An arginine on an exposed helix, with an aspartate one turn before it and a valine and leucine just beyond, marks this site on a sirohydrochlorin chelatase from Campylobacterales. The binder is a nanobody. Its structures and every effect on binding described here are computed estimates, untested at the bench.

Target sequence: MDKKIGIILVAHGSKHKKSNDEFIQLCDSIRVENLDKFDFIEHAFLEFEEPTIEMAIKSVHERSIDNVSVYPYFLNSGKHVSVDLPFIISEVETLYPSMKIELLNHFGSSKSILSIISSDLEAVL

Starting nanobody: QVQLVESGGGLVQAGGSLRLSCAASGFTISNALLAWYRQAPGKEREWVAAILRVGGELKYADSVKGRFTISRDNAKNTVYLQMNSLKPEDTAVYYCYVYTRGEYWGQGTQVTVSA

Predicted structure:
Amino acid sequence: MDKKIGIILVAHGSKHKKSNDEFIQLCDSIRVENLDKFDFIEHAFLEFEEPTIEMAIKSVHERSIDNVSVYPYFLNSGKHVSVDLPFIISEVETLYPSMKIELLNHFGSSKSILSIISSDLEAVL
Amino acid sequence: QVQLVESGGGLVQAGGSLRLSCAASGFTISNALLAWYRQAPGKEREWVAAILRVGGELKYADSVKGRFTISRDNAKNTVYLQMNSLKPEDTAVYYCYVYTRGEYWGQGTQVTVSA
């Protein structure tokens, strides 16, 4: 059997519905275009909205997927990226010891971020 | 007791049209991510088209843009794929995909496009 890979895309979450909806829409686009590469893709929130990170990881576990990568949709290495996410992942690992949970570098640390911003700024010309 | 049943596949000559249907039961499609995938013999399953969960935005793979149209009828709880200007490379088993609280796949319907 081939090794199964799960992806969890994480945002902070907001009480403002439009903000959460924007993230869900992005994650759905990522999901439909990447199911040929990954066996399960789910979104999660740190606060204010479900699913939580634990709920998303539980869904991965229920699908018999033992390898999951968590991708933080954050711009900067604030407390959430540097403290909160590692702590939450360590707690979840105790609940699911058979799982291998990898915390990926956050979105804002991507080498592509400069290209994205530069391209968007060209619309001013 | 969730079910997705595809229909509308068949044999068609190149340049022809087919309309695929995917009837859902056991849940409502109105708040779900809806998509079609296809798998040709010996190849991996590939994404074809989607209706996004939020806002109902329509998305298409580059290989089918301008030829295929995804739609839904919430009253009939059914997803459609209108396929026009069919080519032999569109030959595949077509699968309905629905994502809401979980993911659901149909059993597939064969589309064969002859030269």

Numbering runs sequentially along each chain rather than by an antibody scheme. At the outset, the nanobody's CDR2 lies along the target helix from Asp21 to Ser29, while CDR1 and the framework cover target Val32. CDR3 reaches the target's Arg31 and Leu35, its strand residues Phe40 and Glu42, and Arg63 on another helix. Each design carries one mutation and is compared with its parent, the best design so far.

## Serine at 33

When serine is modeled in place of Leu33 in CDR1, the complex is strongly destabilized. The leucine lies against the target's Asp28 and Val32, whereas the serine design cannot be docked with any confidence. A small hydroxyl is probably a poor substitute for a hydrocarbon covering the valine. Leucine stays.

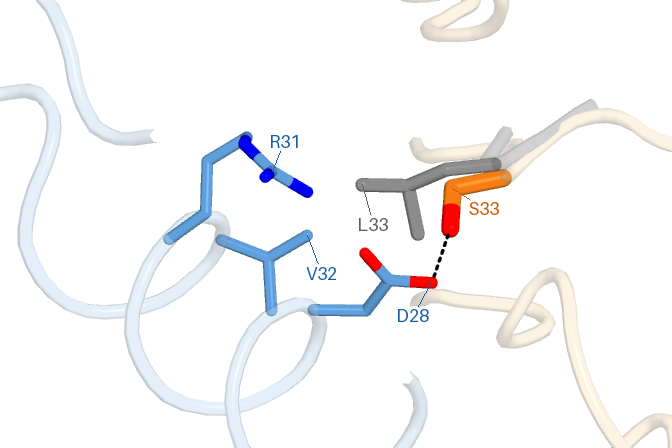
Serine in place of Leu33 near Asp28, Arg31 and Val32, with the old side chain gray, the new one orange and target residues blue. Only one of the repeated predictions is pictured each time, with dashes for its possible hydrogen bonds; the description keeps to bonds found in a majority of the models.

## Methionine at 99

What methionine in place of Tyr99 in CDR3 does to predicted binding is leave it about as it is. The tyrosine rests on target Arg31 and Phe40 and hydrogen-bonds to Glu42. Methionine gives up the bond but keeps the packing, which suggests that packing matters more in this parent. With nothing gained, tyrosine stays.

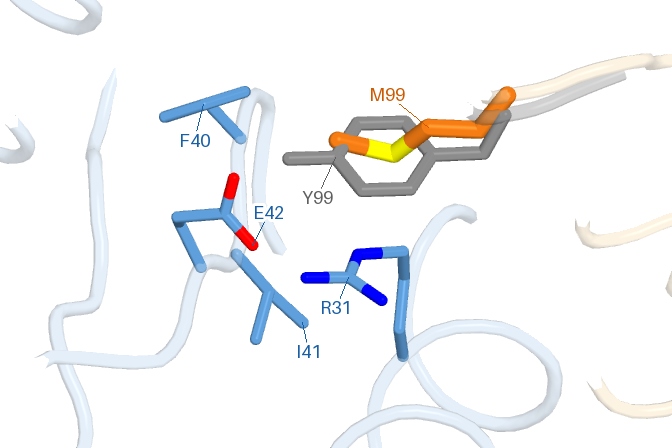
Methionine in place of Tyr99, with target Arg31, Phe40 and Glu42.

## Glutamate at 102

The predicted outcome of glutamate in place of Gly102 in CDR3 is better engagement of the target. Both residues only graze target Arg63, though the nanobody's Trp105 now settles against target Leu35. That shift, or an added negative charge near the arginine, may account for the gain. This design becomes the parent.

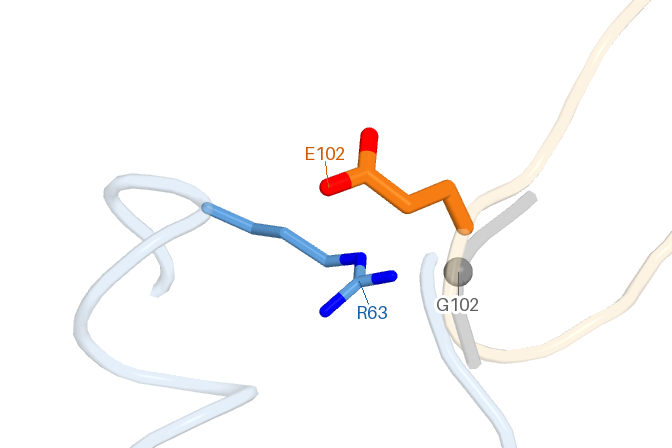
Glutamate in place of Gly102, with target Arg63.

## Leucine at 53

With leucine modeled in place of Arg53 in CDR2, the complex is less stable. The arginine lies along target Asp28 and forms a salt bridge with it, apparently worth the cost of sitting near the target's positive Arg31. Leucine hardly reaches the aspartate, and the nanobody's Trp105 also leaves target Leu35. Arginine is retained.

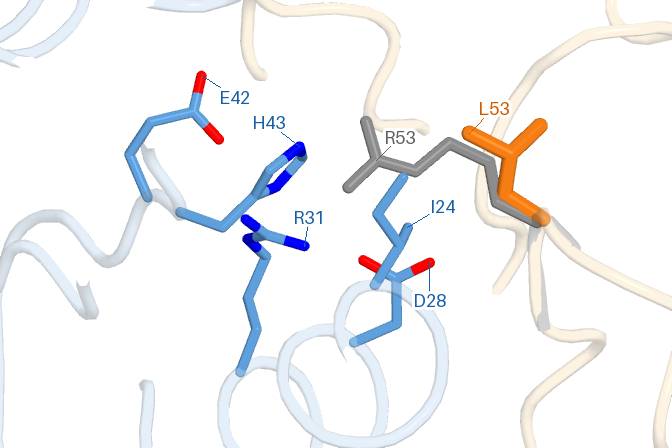
Leucine in place of Arg53, with target Asp28, Arg31 and Glu42.

## Histidine at 99

Histidine in place of Tyr99 is expected to weaken binding. The smaller ring still meets target Arg31 but loses Phe40 and Glu42, presumably for lack of reach. Elsewhere, the nanobody's Glu103 gains a salt bridge to target Arg63 while its Trp105 comes off target Leu35. The parent stands.

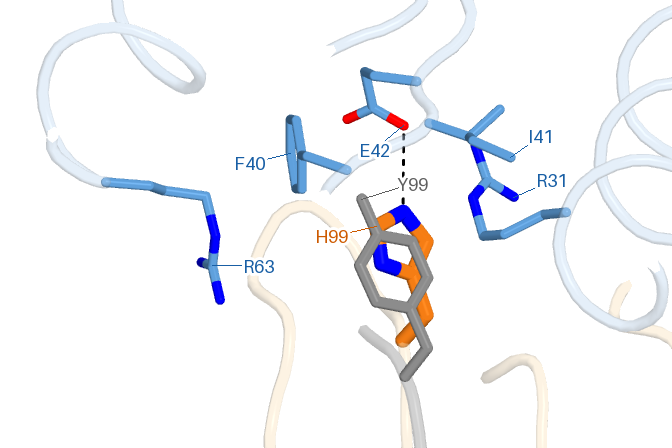
Histidine in place of Tyr99, with target Arg31, Phe40 and Glu42.

## Aspartate at 103

For aspartate in place of Glu103 in CDR3, the computed outcome is an improvement. In this parent the glutamate merely brushes the target's Leu35, Asp39 and Arg63, while aspartate makes a salt bridge with Arg63. The charge is unchanged, so the shorter side chain probably positions its carboxylate better. The mutation is carried forward alongside Glu102.

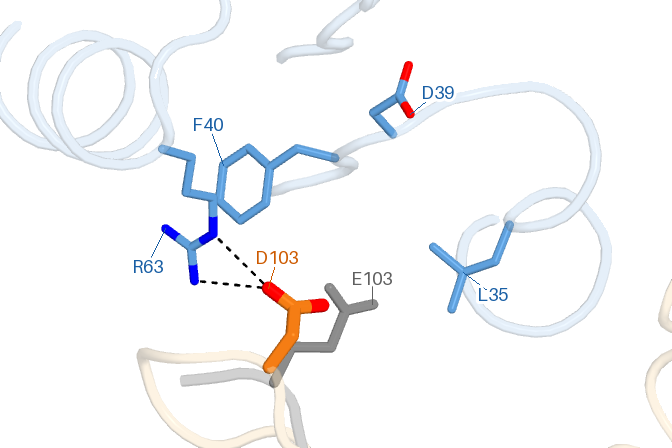
Aspartate in place of Glu103, with target Leu35, Asp39 and Arg63.

## Leucine at 97

Modeling leucine in place of Tyr97, at the base of CDR3, destabilizes the complex. The aromatic ring sits against target Leu35, which the new side chain scarcely contacts. The nanobody's Leu33 and Tyr99 also lose their packing on target Arg31 and Phe40, respectively, so the ring may help seat its neighbors. Tyrosine is kept.

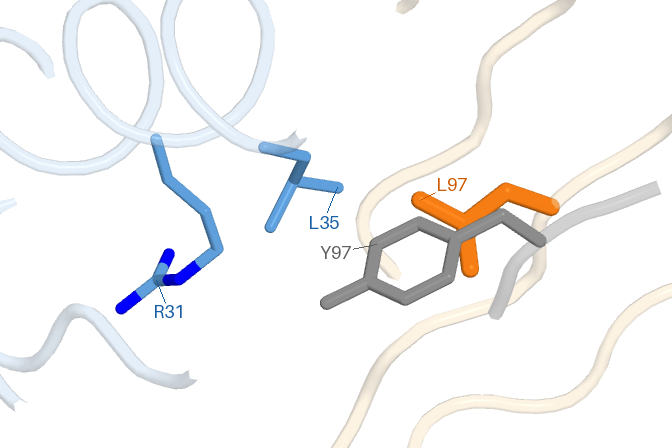
Leucine in place of Tyr97, with target Arg31 and Leu35.

## Lysine at 35

What lysine in place of the nanobody's Ala35 does to predicted binding is weaken it severely. This CDR1 alanine just skims target Val32, and with lysine the model finds no reliable arrangement of the complex. My reading is that a long, charged side chain cannot be accommodated against this hydrophobic patch. Alanine remains.

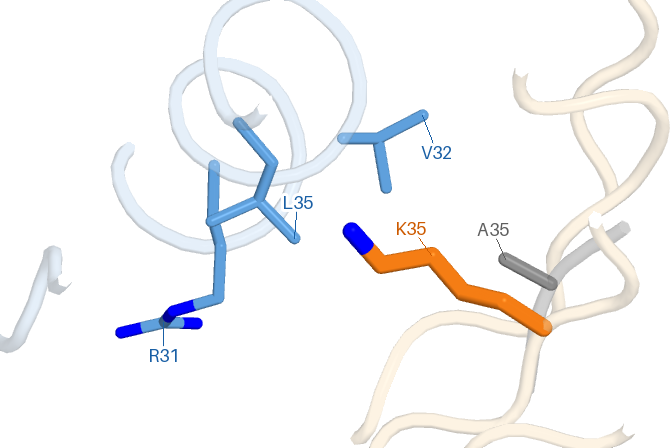
Lysine in place of the nanobody's Ala35, with target Arg31, Val32 and Leu35.

## Glycine at 101

The outcome of glycine in place of Arg101 in CDR3 is a predicted gain in engagement. Either residue hydrogen-bonds to target Arg63 through its own backbone, so the contacts here do not explain the difference. Removing a positive charge near that arginine could help, as could glycine's backbone freedom. Gly101 joins Glu102 and Asp103 in the new parent.

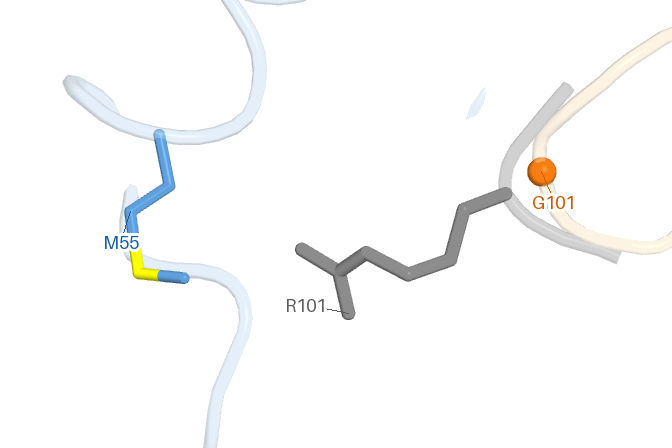
Glycine in place of Arg101, with target Met55.

## Leucine at 99

When leucine is modeled in place of Tyr99, the complex is greatly destabilized. By now the tyrosine hydrogen-bonds to target Arg31 and Glu42 and packs against both, as well as Phe40. Leucine keeps only the Arg31 packing, and a new hydrogen bond from the nanobody's Glu57 to target Gln25 does not compensate. Unlike methionine, the branched side chain seems unable to reach the strand, so tyrosine stays.

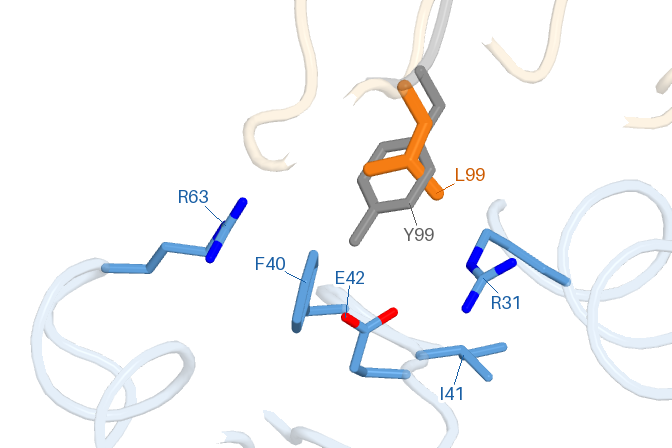
Leucine in place of Tyr99, with target Arg31, Phe40 and Glu42.

## Glutamine at 103

Glutamine in place of Asp103 lowers predicted affinity. In the current parent, the aspartate forms salt bridges with target Arg31 and Arg63. The longer, neutral amide loses these and only skirts the target's Leu35, Asp39 and Phe40. Although the nanobody's Glu102 takes over the pairing with Arg63, a short acid seems best suited to this spot, and aspartate is kept.

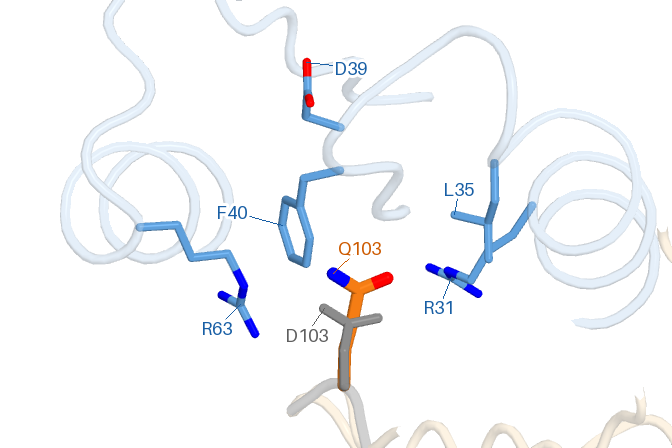
Glutamine in place of Asp103, with target Arg31, Leu35, Asp39, Phe40 and Arg63.

## Serine at 55

The computed result of serine in place of Gly55 in CDR2 is a loss of engagement. Serine turns a glancing contact with target Gln25 into a hydrogen bond, the nanobody's Glu57 bonds there too, and its Glu102 pairs with target Arg63. However, the backbone of nanobody Val54 lets go of Gln25, and Arg53 loses the salt bridge it now has with target Glu42. The loop may need glycine to hold its shape, and the parent stands.

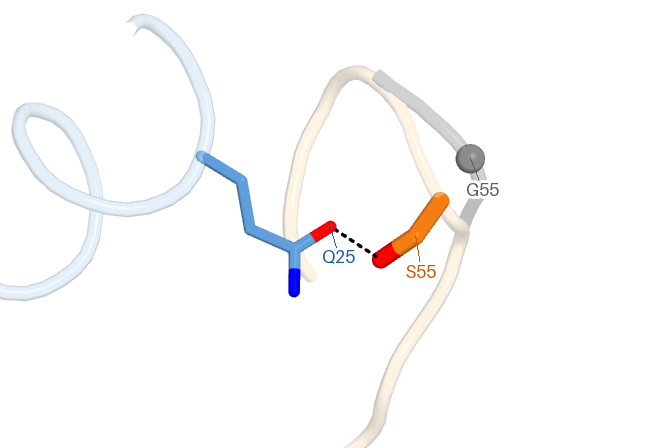
Serine in place of Gly55, with target Gln25.

## Histidine at 53

With histidine in place of Arg53, the modeled complex is far less stable. Histidine hydrogen-bonds to target Asp28 through its side chain and backbone, but arginine's salt bridges to Asp28 and Glu42 are gone. Taken with the leucine result, this points to a need for both length and positive charge. Arginine stays.

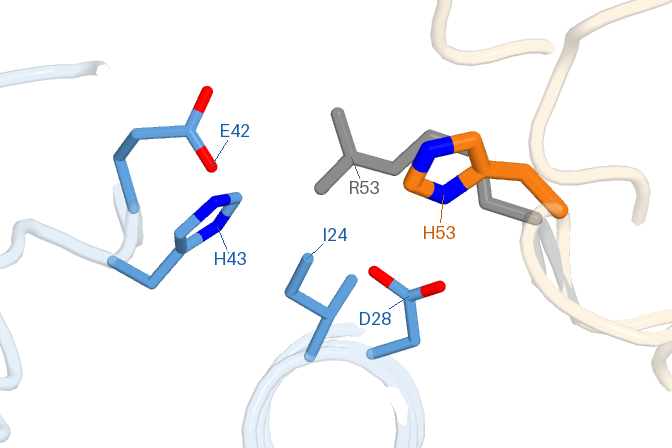
Histidine in place of Arg53, with target Asp28 and Glu42.

## Aspartate at 102

What aspartate in place of Glu102 does to computed binding is leave it essentially unchanged. Each acid sits at the fringe of target Arg63. That would fit a loose electrostatic role, in which side-chain length matters less than it does at neighboring position 103. Glutamate is retained.

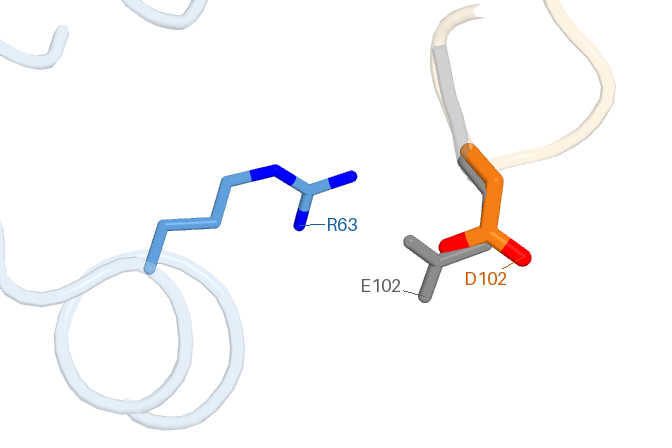
Aspartate in place of Glu102, with target Arg63.

## Serine at 99

The predicted outcome of serine in place of Tyr99 is a large loss. Serine has a hydroxyl but no ring to carry it out to target Phe40 and Glu42, and it makes only faint contact with Arg31. The nanobody's Val54 and Asp103 also lose their links to target Gln25 and Arg63, respectively, although its Glu57 picks up a hydrogen bond to Gln25. The mutation is dropped.

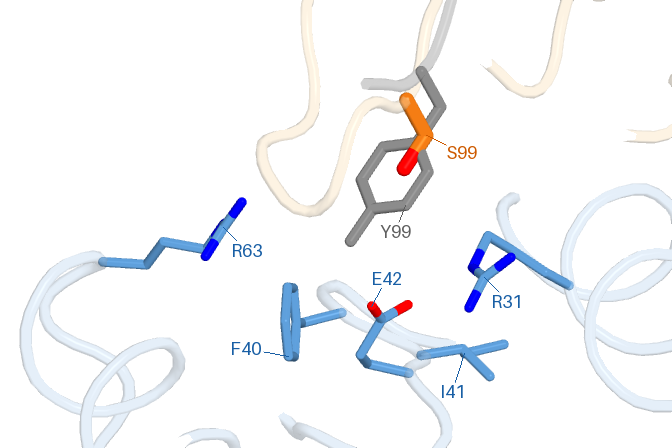
Serine in place of Tyr99, with target Arg31, Phe40, Glu42 and Arg63.

## Arginine at 52

When arginine is modeled in place of Leu52 in CDR2, the complex is sharply destabilized. Arginine keeps leucine's packing on target Gln25 and Asp28 and adds hydrogen bonds to Ser29 and the Gln25 backbone. The nanobody's Arg53 also gains a backbone bond to Asp28, and its Lys59 a salt bridge to target Glu33. These contacts do not explain the loss, though partly burying a charge may be costly. Leucine stays.

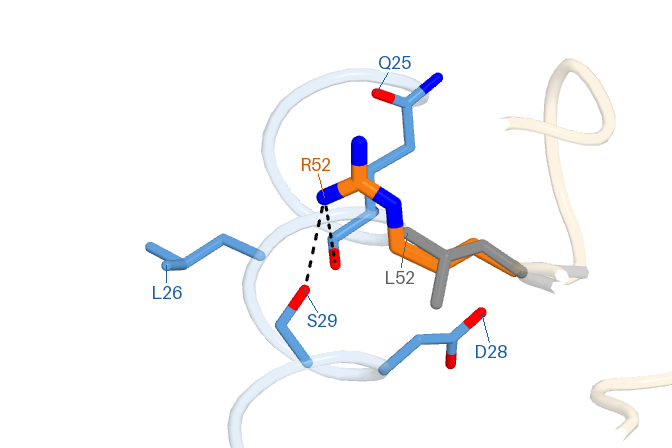
Arginine in place of Leu52, with target Gln25, Asp28 and Ser29.

## Arginine at 99

Arginine in place of Tyr99 is predicted to weaken binding greatly. It forms a salt bridge with target Glu42 and still lies against Arg31, but it loses Phe40 and brings a positive charge close to Arg31 and Arg63, probably a poor trade. The nanobody's Leu33, Arg53 and Val54 lose contacts with target Arg31, Glu42 and Gln25, respectively, while its Glu57 gains a hydrogen bond to Gln25. Tyrosine is kept.

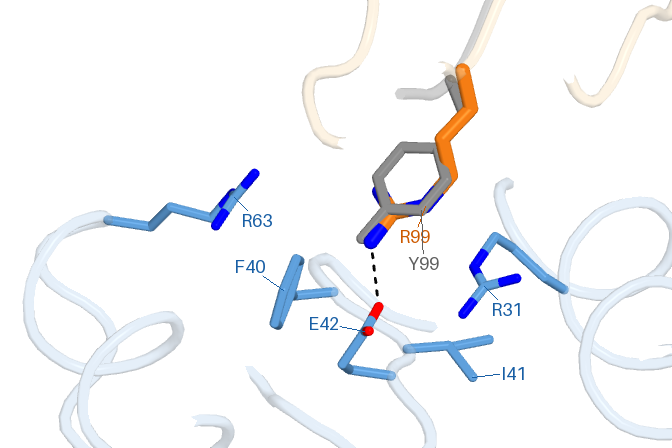
Arginine in place of Tyr99, with target Arg31, Phe40, Glu42 and Arg63.

## What the target asks of a binder

The best design overall carries Gly101, Glu102 and Asp103, all in CDR3. It is predicted to bind far better than the starting nanobody, though the modeled interface is only moderately certain.

Final nanobody: QVQLVESGGGLVQAGGSLRLSCAASGFTISNALLAWYRQAPGKEREWVAAILRVGGELKYADSVKGRFTISRDNAKNTVYLQMNSLKPEDTAVYYCYVYTGEDYWGQGTQVTVSA

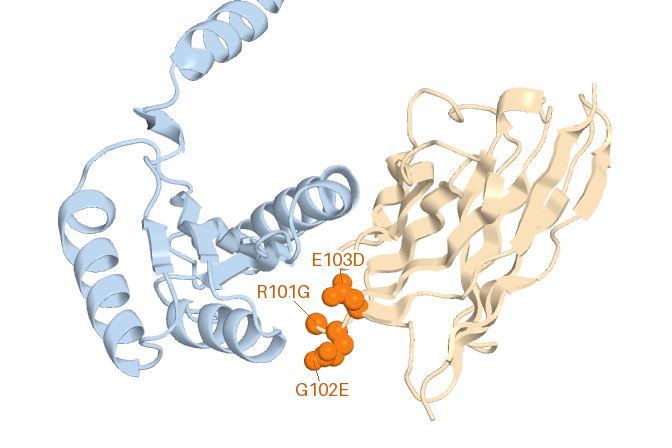
The final complex, with the target pale blue, the nanobody pale orange and side chains that differ from the start as orange spheres.

The predictions favor hydrophobic cover over the target's Val32 and Leu35. The nanobody supplies it with Leu33, Tyr97 and a small Ala35, supported by Tyr37, Trp47, Ala50 and Trp105, which were never varied. Position 99 does best with a side chain that spans target Arg31 and Phe40. Tyrosine does this while also bonding to Glu42, and only methionine matched it, in the starting background.

Around that core, the models prefer complementary charge: arginine at nanobody position 53 for target Asp28 and Glu42, and aspartate at 103 for target Arg31 and Arg63. They also favor either acid at 102, glycine at 101 and 55, and leucine at 52.

They argue against shrinking the side chains at nanobody positions 33, 97 and 99, removing the charges at 53 and 103, or placing long basic residues at 35, 52, 99 or 101. Extra hydrogen bonds are no guarantee either, since the mutations at 52 and 55 add them and still lower predicted binding.